# Minibinder variants against a medium-chain thioesterase

The target is S-acyl fatty acid synthase thioesterase, medium chain, from Tetrapoda, or possibly one domain of it.

Target sequence: MDKLITCLYRRPSATTRLICFPWAGGGSIYFAQWARLFDDSIEVYSVRLPGRESRSQEAFAQTMDQIVNEVTNTLLPKLHEKEFAFFGHSFGAFTSFATAVTLKQKHNLEPVHLFVSGVSAPHSESRSSVVKKSELSDEEFLRYMSEAGGTPKEILQNKDALQMFIPPLRADLRVVENFM

Starting binder sequence: SEALIRLMQAVVRAAAEAGIPSLAIFDLGDDSSDYWHAKLELDENDPNRLRVTFARLDRNGKEIARPRSRTFRFRR

Backbone model:
């Protein structure tokens, strides 16, 4: 529980929990801070994946099943406790959707809402890619990152920041690229 | 329900402040493949004003009914 979830504002009287899934390479802190925008009726759980933040000693997740199984097995008691919703942006859209599918199939549980952004259809049959970005050399990956426009220029120009940013991002992209 | 409306408004605001241009919103307990699409438009001249256009879409992304717009005003 403590490894997987960041919860900055405990709200025991909340009627609903929002569980937020990180984008590729992301930690848990950004979405945990969303709770500052919400009133006491909503408690925010932000997912922390292996290999980042306090989990920096753990290997990155290699498959979607590893992510989904950890989330479902760890959170199951809390998901029975009260209504919940999922939020996922980009990579998080895929992980939240896959988790919701597993909850329905294996536990007959479902979020009251699934909020997704940054993808047209996380359940789409045609998400296969011809070119796997996760398999590029570091130099090619940096070029991809700069052309894609999602990485601050300051990070692209700082070798130490790049060494911290590239590995979790590459690992998460590999997870999605292999998710079929 | 009133709690679900509050949740939706809170998520829409937070997403807009993060620069997210749109959301898809699914009710996975429904056998339908239909979903809501929320287009999020921050006013360039008023950062506390957000216009949201809701559309009900089928699984192919086609509008099922006329979209509806609503304006939200927030304080920091």
């Amino acid at each position: 529980m403590d490894k997987l979830i960041t919860c900055l504002y405990r709200r025991p009287s909340a009627t609903t929990r929002l569980i937020c899934f990180p984008w590729a390479g992301g930690g848990s802190i950004y979405f945990a801070q969303w709770a500052r925008l919400f009133d006491d009726s909503i408690e925010v759980y932000s997912v922390r994946l292996p290999g980042r933040e306090s989990r920096s000693q753990e290997a990155f997740a290699q498959t979607m099943d590893q992510i989904v199984n950890e989330v479902t097995n760890t959170l199951l008691p809390k998901l029975h406790e009260k209504e919940f919703a999922f939020f996922g942006h980009s990579f998080g859209a895929f992980t939240s959707f896959a988790t919701a599918v597993t909850l329905k199939q294996k536990h007959n549980l479902e979020p009251v809402h699934l909020f997704v952004s940054g993808v047209s259809a996380p359940h789409s049959e045609s998400r296969s890619s011809v070119v796997k970005k996760s398999e590029l050399s570091d130099e090619e990956f940096l070029r991809y990152m700069s052309e894609a426009g999602g990485t601050p220029k300051e990070i692209l120009q700082n070798k130490d920041a790049l060494q911290m940013f590239i590995p979790p991002l590459r690992a998460d992209l590999r997870v999605v690229e292999n998710f079929m | 329900s009133e709690a679900l409306i509050r949740l939706m408004q809170a998520v829409v605001r937070a997403a807009a402040e993060a620069g997210i241009p749109s959301l898809a919103i699914f009710d996975l307990g429904d056998d339908s493949s239909d979903y809501w699409h929320a287009k999020l438009e921050l006013d360039e001249n008023d950062p506390n004003r957000l216009r949201v256009t809701f559309a009900r879409l089928d699984r192919n992304g086609k509008e099922i009914a006329r979209p509806r717009s609503r304006t939200f005003r927030f304080r920091r």

All structures and binding effects described here are computed predictions, not measurements.

## Alanine 10 to leucine and alanine 24 to lysine

Binder Ala10, in the first helix, rests against target Phe38, while Ala24, in the first strand, forms a backbone hydrogen bond with target Val116. Swapping in leucine and lysine gives a weaker predicted binder, so the starting sequence remains the best design so far. Leu10 additionally reaches target Ile42, and Lys24 adds a hydrogen bond to the backbone of target Ser120. These gains do not explain the decline.

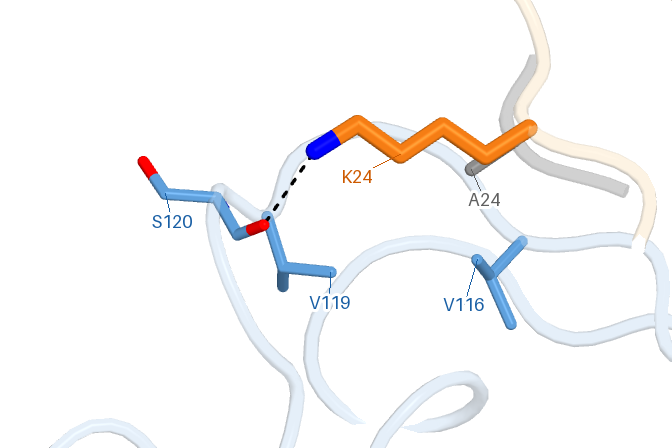
Alanine 24 to lysine, with the old side chain in gray, the new one in orange, and target Val116, Val119 and Ser120 in blue. In every panel, a dashed line is a polar contact in that particular model; the description keeps to bonds found in a majority of the models.

## Alanine 3 to tyrosine and alanine 18 to valine

In the binder's first helix, Ala3 grazes target Thr15 and Ala18 sits against target Tyr30. The double mutant's predicted binding is greatly diminished, and it is set aside. Tyr3 lies against Thr15, and Val18 keeps the Tyr30 contact. Valine's branched side chain may suit the helix poorly, but the contacts reveal no clear cause.

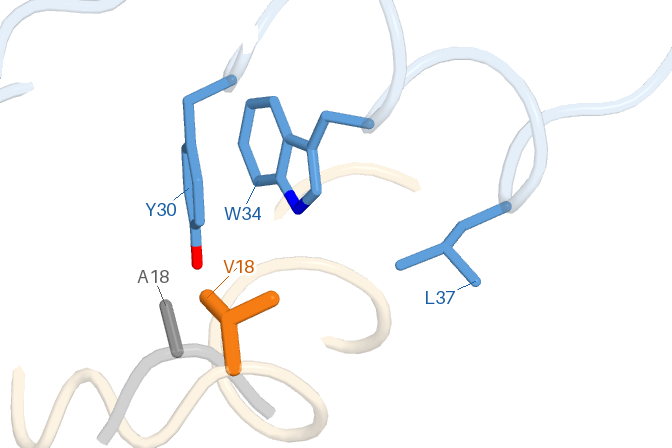
Alanine 18 to valine, with target Tyr30, Trp34 and Leu37.

## Leucine 4 to glutamine and methionine 8 to histidine

Binder Leu4 and Met8, a helical turn apart, contact target Val112 and Phe115, respectively. With glutamine and histidine here, computed affinity worsens, and neither is kept. His8 retains Phe115 and hydrogen-bonds to target His113, but Gln4 only skims the surface and binder Ile25 loses its His113 contact. The new polar bond probably fails to repay the lost hydrophobic packing.

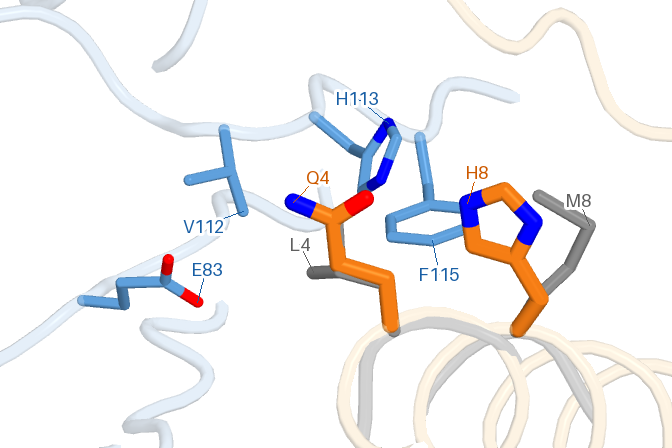
Leucine 4 to glutamine and methionine 8 to histidine, with target Glu83, Val112, His113 and Phe115.

## Alanine 14 to leucine and alanine 24 to glycine

The binder's helical Ala14 nestles against target Trp34 and Phe38, and its Ala24 pairs with the backbone of target Val116. Where leucine and glycine are introduced, predicted affinity falls steeply, and both are dropped. Leu14 gains target Leu37 and Gly24 keeps the pairing, but binder Ala18 loses target Tyr30. Leucine may push the helix outward, or flexible glycine may loosen the strand.

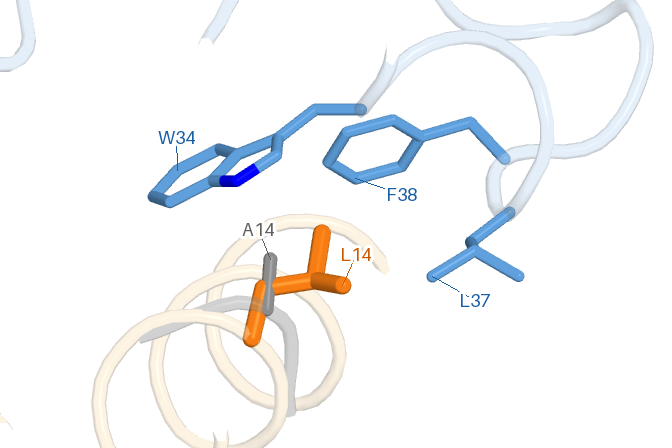
Alanine 14 to leucine, with target Trp34, Leu37 and Phe38.

## Isoleucine 25 to valine and phenylalanine 26 to tryptophan

In the binder's first strand, Ile25 touches target His113 and Phe115. Phe26 hydrogen-bonds to the backbone of target Leu114 and lies against Leu114, Val116 and His123. The valine and tryptophan variant's modelled grip is looser than before, so it is discarded. Val25 keeps both partners, whereas Trp26 loses Val116 and His123, and binder Leu28 loses Leu114. The larger ring probably fits less well.

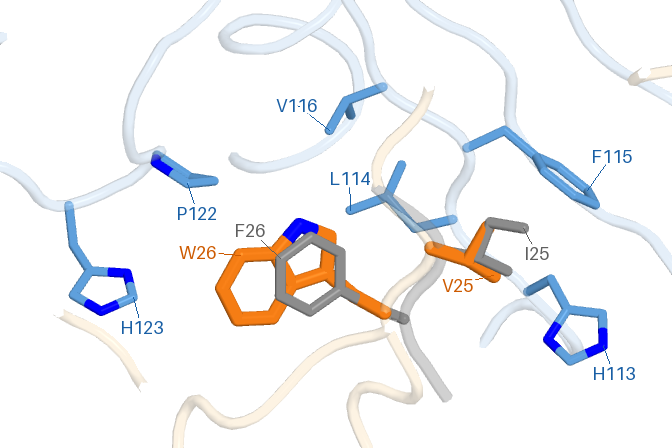
Isoleucine 25 to valine and phenylalanine 26 to tryptophan, with target His113 through Val116, Pro122 and His123.

## Valine 11 to phenylalanine and phenylalanine 26 to glutamate

The binder's helical Val11 sits among target Leu18, Phe87 and Phe115, while its Phe26 covers target Leu114, Val116 and His123. Phenylalanine at 11 with glutamate at 26 is estimated to reduce binding sharply, and the pair is rejected. No reliable bound arrangement emerges. Crowding at 11 and a charge on the largely nonpolar surface at 26 are both plausible causes.

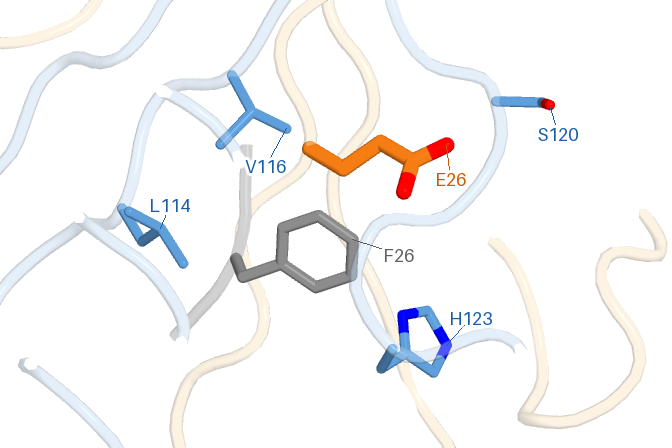
Phenylalanine 26 to glutamate, overlaid on the earlier design's pose, with target Leu114, Val116, Ser120 and His123.

## Leucine 23 to asparagine and alanine 24 to valine

Binder Leu23 contacts target Phe87, next to the backbone bond between binder Ala24 and target Val116. Swapping in asparagine and valine yields a much weaker predicted binder, which is not retained. Its placement on the target is uncertain. Valine generally suits strands, so a polar amide facing an aromatic ring is the likelier problem, though it is not tested alone.

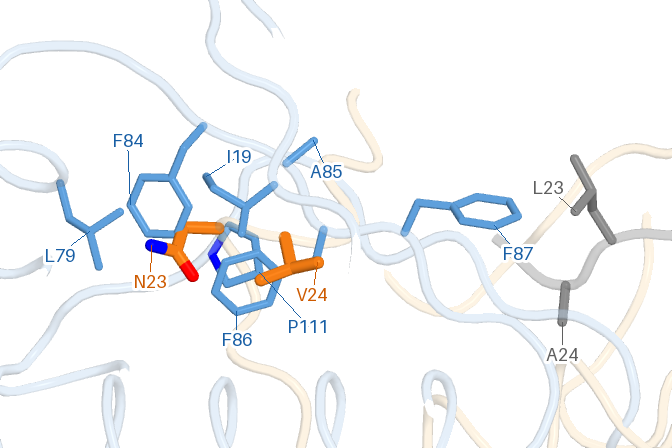
Leucine 23 to asparagine and alanine 24 to valine, overlaid on the earlier design's pose, with target residues including Phe84, Phe86 and Phe87.

## Valine 11 to aspartate and alanine 15 to leucine

In the binder's first helix, Val11 contacts target Leu18, Phe87 and Phe115, and Ala15 brushes target Trp34. The aspartate and leucine mutant shows severely diminished computed binding and is abandoned. It has no dependable docked structure. Burying aspartate among hydrophobic residues should be costly, and leucine may add crowding.

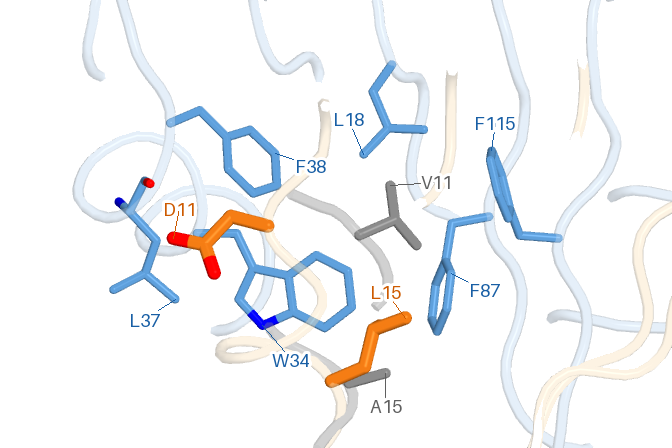
Valine 11 to aspartate and alanine 15 to leucine, overlaid on the earlier design's pose, with target residues including Leu18, Trp34, Phe87 and Phe115.

## Alanine 24 to glutamate and isoleucine 25 to valine

Binder Ala24 pairs with target Val116, and binder Ile25 lies on target His113 and Phe115. With glutamate and valine, predicted affinity is roughly maintained, and the starting design stays in place. Both residues preserve their predecessors' contacts. Position 24 can apparently carry a charge because it binds through its backbone, and tolerance of Val25 points to Trp26 as the earlier liability.

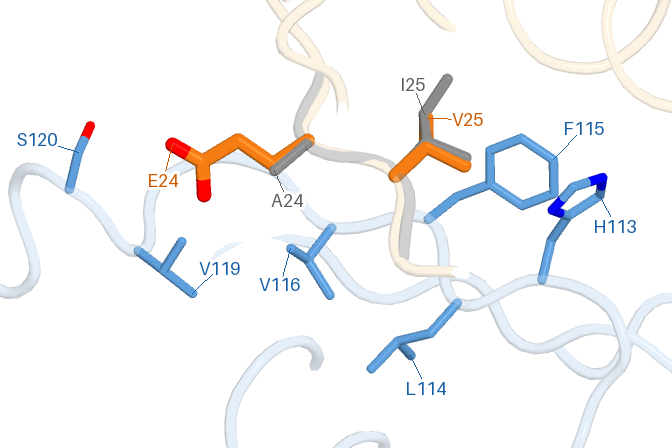
Alanine 24 to glutamate and isoleucine 25 to valine, with target His113 through Val116, Val119 and Ser120.

## Arginine 6 to tyrosine and alanine 14 to serine

On the binder's first helix, Arg6 lightly touches target Asp39, Ser41 and Ile42, while Ala14 meets target Trp34 and Phe38. Where tyrosine and serine are introduced, modelled affinity slips, so neither is adopted. Tyr6 contacts Asp39 and Ile42 and hydrogen-bonds to the Asp39 backbone, while Ser14 keeps both aromatic partners. A hydroxyl may suit that nonpolar site poorly, or arginine's charge may be missed near Asp39.

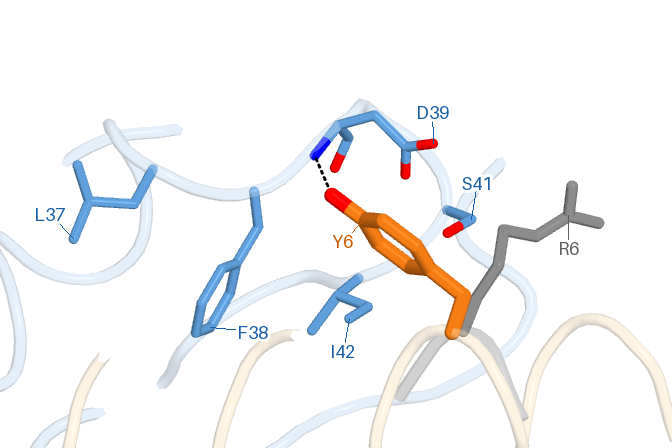
Arginine 6 to tyrosine, with target Leu37, Phe38, Asp39, Ser41 and Ile42.

## Serine 22 to asparagine and aspartate 27 to glutamate

Binder Ser22, in the first strand, grazes target Val116 and Ser117, and Asp27, in the following loop, grazes target Val112. The asparagine and glutamate variant's predicted grip is far looser, and it goes no further. Asn22 remains marginal and Glu27 reaches target His113, which leaves the large loss unexplained.

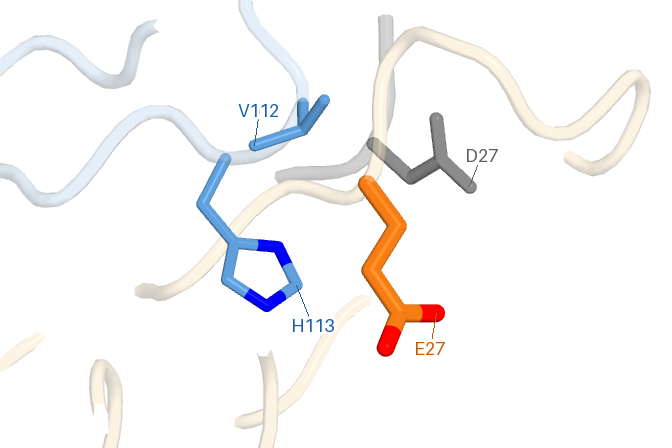
Aspartate 27 to glutamate, with target Val112 and His113.

## Alanine 3 to arginine and isoleucine 20 to valine

The binder's helical Ala3 is just within reach of target Thr15, and its loop residue Ile20 skims target Phe87, His89 and Ser117. Arginine and valine together are estimated to weaken binding markedly, and are not kept. Arg3 forms a salt bridge with target Glu83, but Val20 withdraws from Phe87. Binder Ala18, Phe26 and Leu28 lose target Tyr30, Leu114 and Pro111, respectively, suggesting an unfavorable shift of the whole binder.

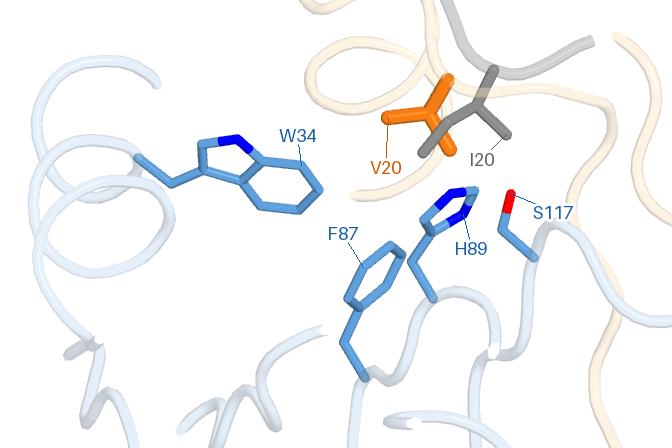
Isoleucine 20 to valine, with target Trp34, Phe87, His89 and Ser117.

## Leucine 23 to methionine and glycine 29 to arginine

The binder's strand residue Leu23 rests on target Phe87, and its loop residue Gly29 hardly reaches target Glu110. Swapping in methionine and arginine gives a stronger predicted binder, which becomes the best design so far. Met23 trades Phe87 for target Phe115 and Ser117, while Arg29 lies against target Glu110 and Val112. Flexible methionine may fit better and arginine may complement the nearby negative charge, but their contributions cannot be separated.

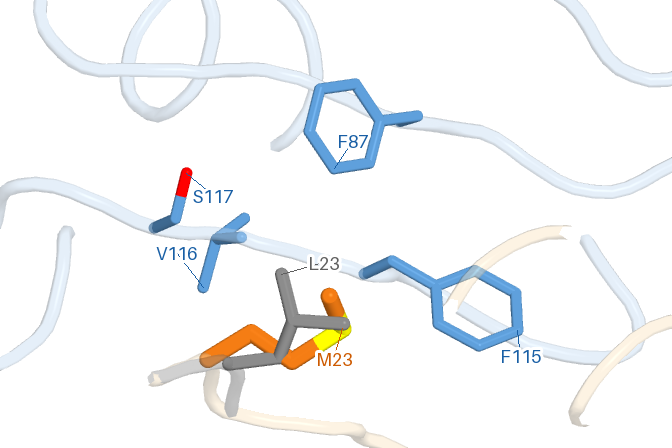
Leucine 23 to methionine, with target Phe87, Phe115, Val116 and Ser117.

## Leucine 7 to phenylalanine and glutamate 17 to arginine

In the updated binder's first helix, Leu7 contacts target Thr16, Leu18, Ile42 and Phe115, and Glu17 brushes target Leu37. The phenylalanine and arginine mutant has diminished predicted binding and is set aside. Phe7 additionally reaches target Ala85 and His113, and Arg17 settles against Leu37. The extra contacts do not explain the loss, although the ring may strain an already filled site.

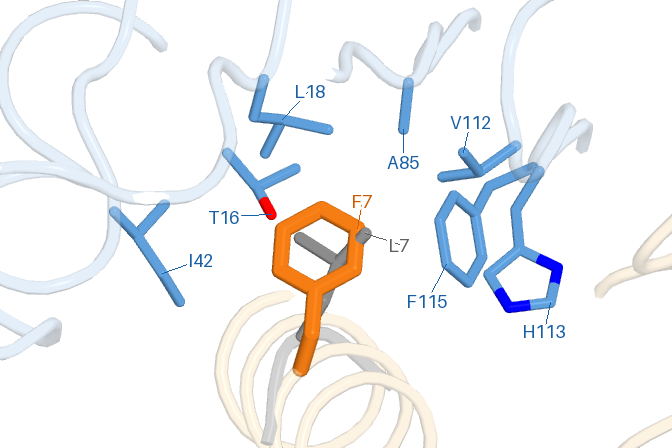
Leucine 7 to phenylalanine, with target residues including Leu18, Ile42, Ala85, His113 and Phe115.

## Isoleucine 20 to valine and leucine 28 to glutamine

In the binder's loops, Ile20 now lies against target His89, and Leu28 against target Pro111 and Leu114. With valine and glutamine, computed affinity worsens greatly, and both are discarded. Val20 loses His89 and Gln28 loses Leu114, so reduced nonpolar packing is the likely cause. Both Val20 variants fare badly, though each carries a second replacement.

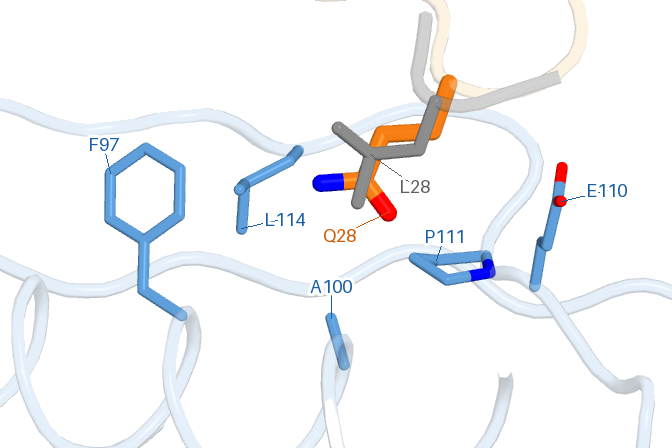
Leucine 28 to glutamine, with target Phe97, Ala100, Glu110, Pro111 and Leu114.

## Alanine 14 to leucine and arginine 29 to lysine

Binder Ala14 faces target Trp34 and Phe38, and binder Arg29 contacts target Glu110 and Val112. Where leucine and lysine are introduced, predicted affinity declines, so Ala14 and Arg29 stay. Leu14 again adds target Leu37, while Lys29 preserves arginine's charge and partners. A second setback with Leu14 suggests limited room there, without clearing lysine.

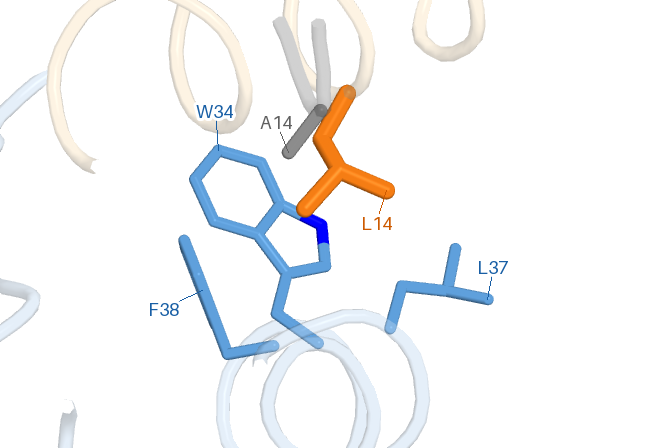
Alanine 14 to leucine, with target Trp34, Leu37 and Phe38.

## Alanine 18 to serine and alanine 24 to leucine

The binder's helical Ala18 touches target Tyr30, and its Ala24 holds target Val116 through the backbone. The serine and leucine variant's modelled grip is tighter than before, making it the best design so far. Ser18 hydrogen-bonds to target Tyr30 and Trp34, and Leu24 adds side-chain packing on Val116. Binder Ala15 and Ile20 gain target Trp34 and Ser117, respectively, although binder Val11 loses target Phe87. Either replacement could help, as each adds interactions while keeping its old ones.

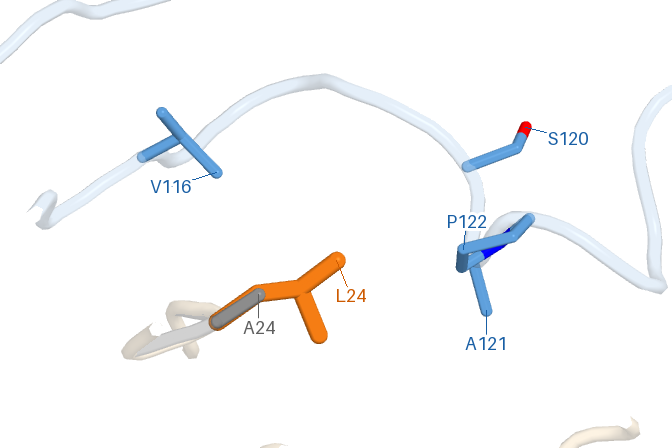
Alanine 24 to leucine, with target Val116, Ser120, Ala121 and Pro122.

## Alanine 14 to lysine and tyrosine 35 to lysine

Binder Ala14 sits against target Trp34 and Phe38, while Tyr35, in the binder's second strand, now rests on target Pro122. The two lysines are estimated to diminish binding drastically, and are rejected. No trustworthy complex is obtained. A long, charged side chain probably fits poorly at 14, and removing the ring at 35 may compound the loss.

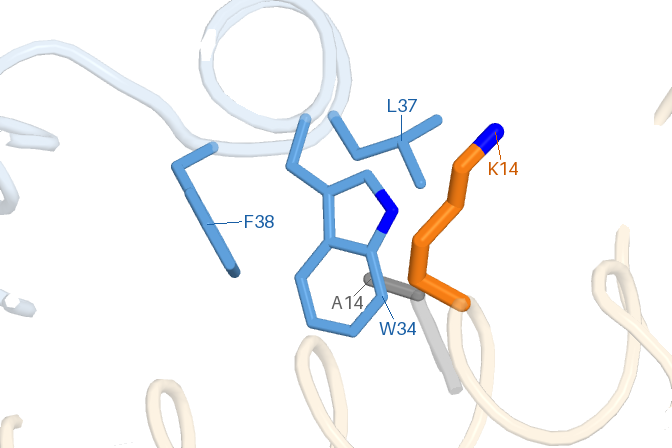
Alanine 14 to lysine, with target Trp34, Leu37 and Phe38.

## What the predictions favor

The best design overall carries alanine 18 to serine, leucine 23 to methionine, alanine 24 to leucine and glycine 29 to arginine. It is predicted to bind far better than the start, and its interface is modelled with confidence.

Final binder sequence: SEALIRLMQAVVRAAAESGIPSMLIFDLRDDSSDYWHAKLELDENDPNRLRVTFARLDRNGKEIARPRSRTFRFRR

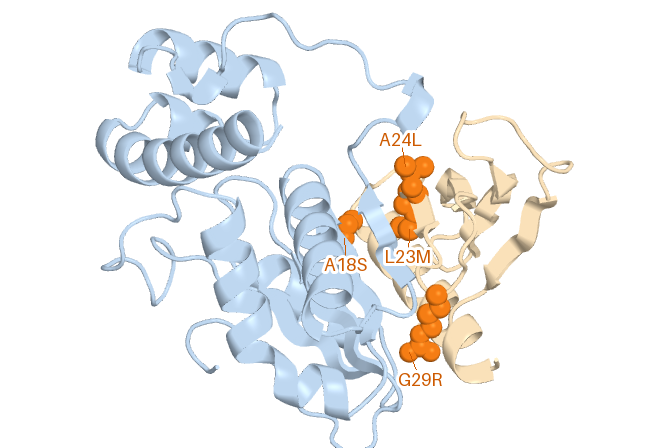
The final complex, with the target pale blue, the binder pale orange and side chains that differ from the start as orange spheres.

The predictions favor a binder helix with moderately sized nonpolar residues, Leu4, Leu7 and Val11, covering target Leu18, Ile42, Val112 and Phe115. Binder positions 10 and 14 do best as alanine against target Phe38 and, for 14, Trp34. Position 18 appears to suit a small hydroxyl able to bond with target Tyr30 and Trp34.

Alongside, the binder's strand pairs with target Leu114 and Val116 through its backbone. The favored side chains are methionine at 23, leucine at 24, isoleucine or valine at 25 and phenylalanine at 26. Binder Ile20, Leu28 and Tyr35 extend the packing, and Arg29 lies beside target Glu110.

Because the replacements come in pairs, individual preferences remain inferences. The predictions argue against charge at binder positions 11, 14 and 26, polar amides at 4, 23 and 28, larger side chains at 7, 11, 14 and 26, and shortening Ile20. They also discourage trading existing hydrophobic packing for an added hydrogen bond or salt bridge.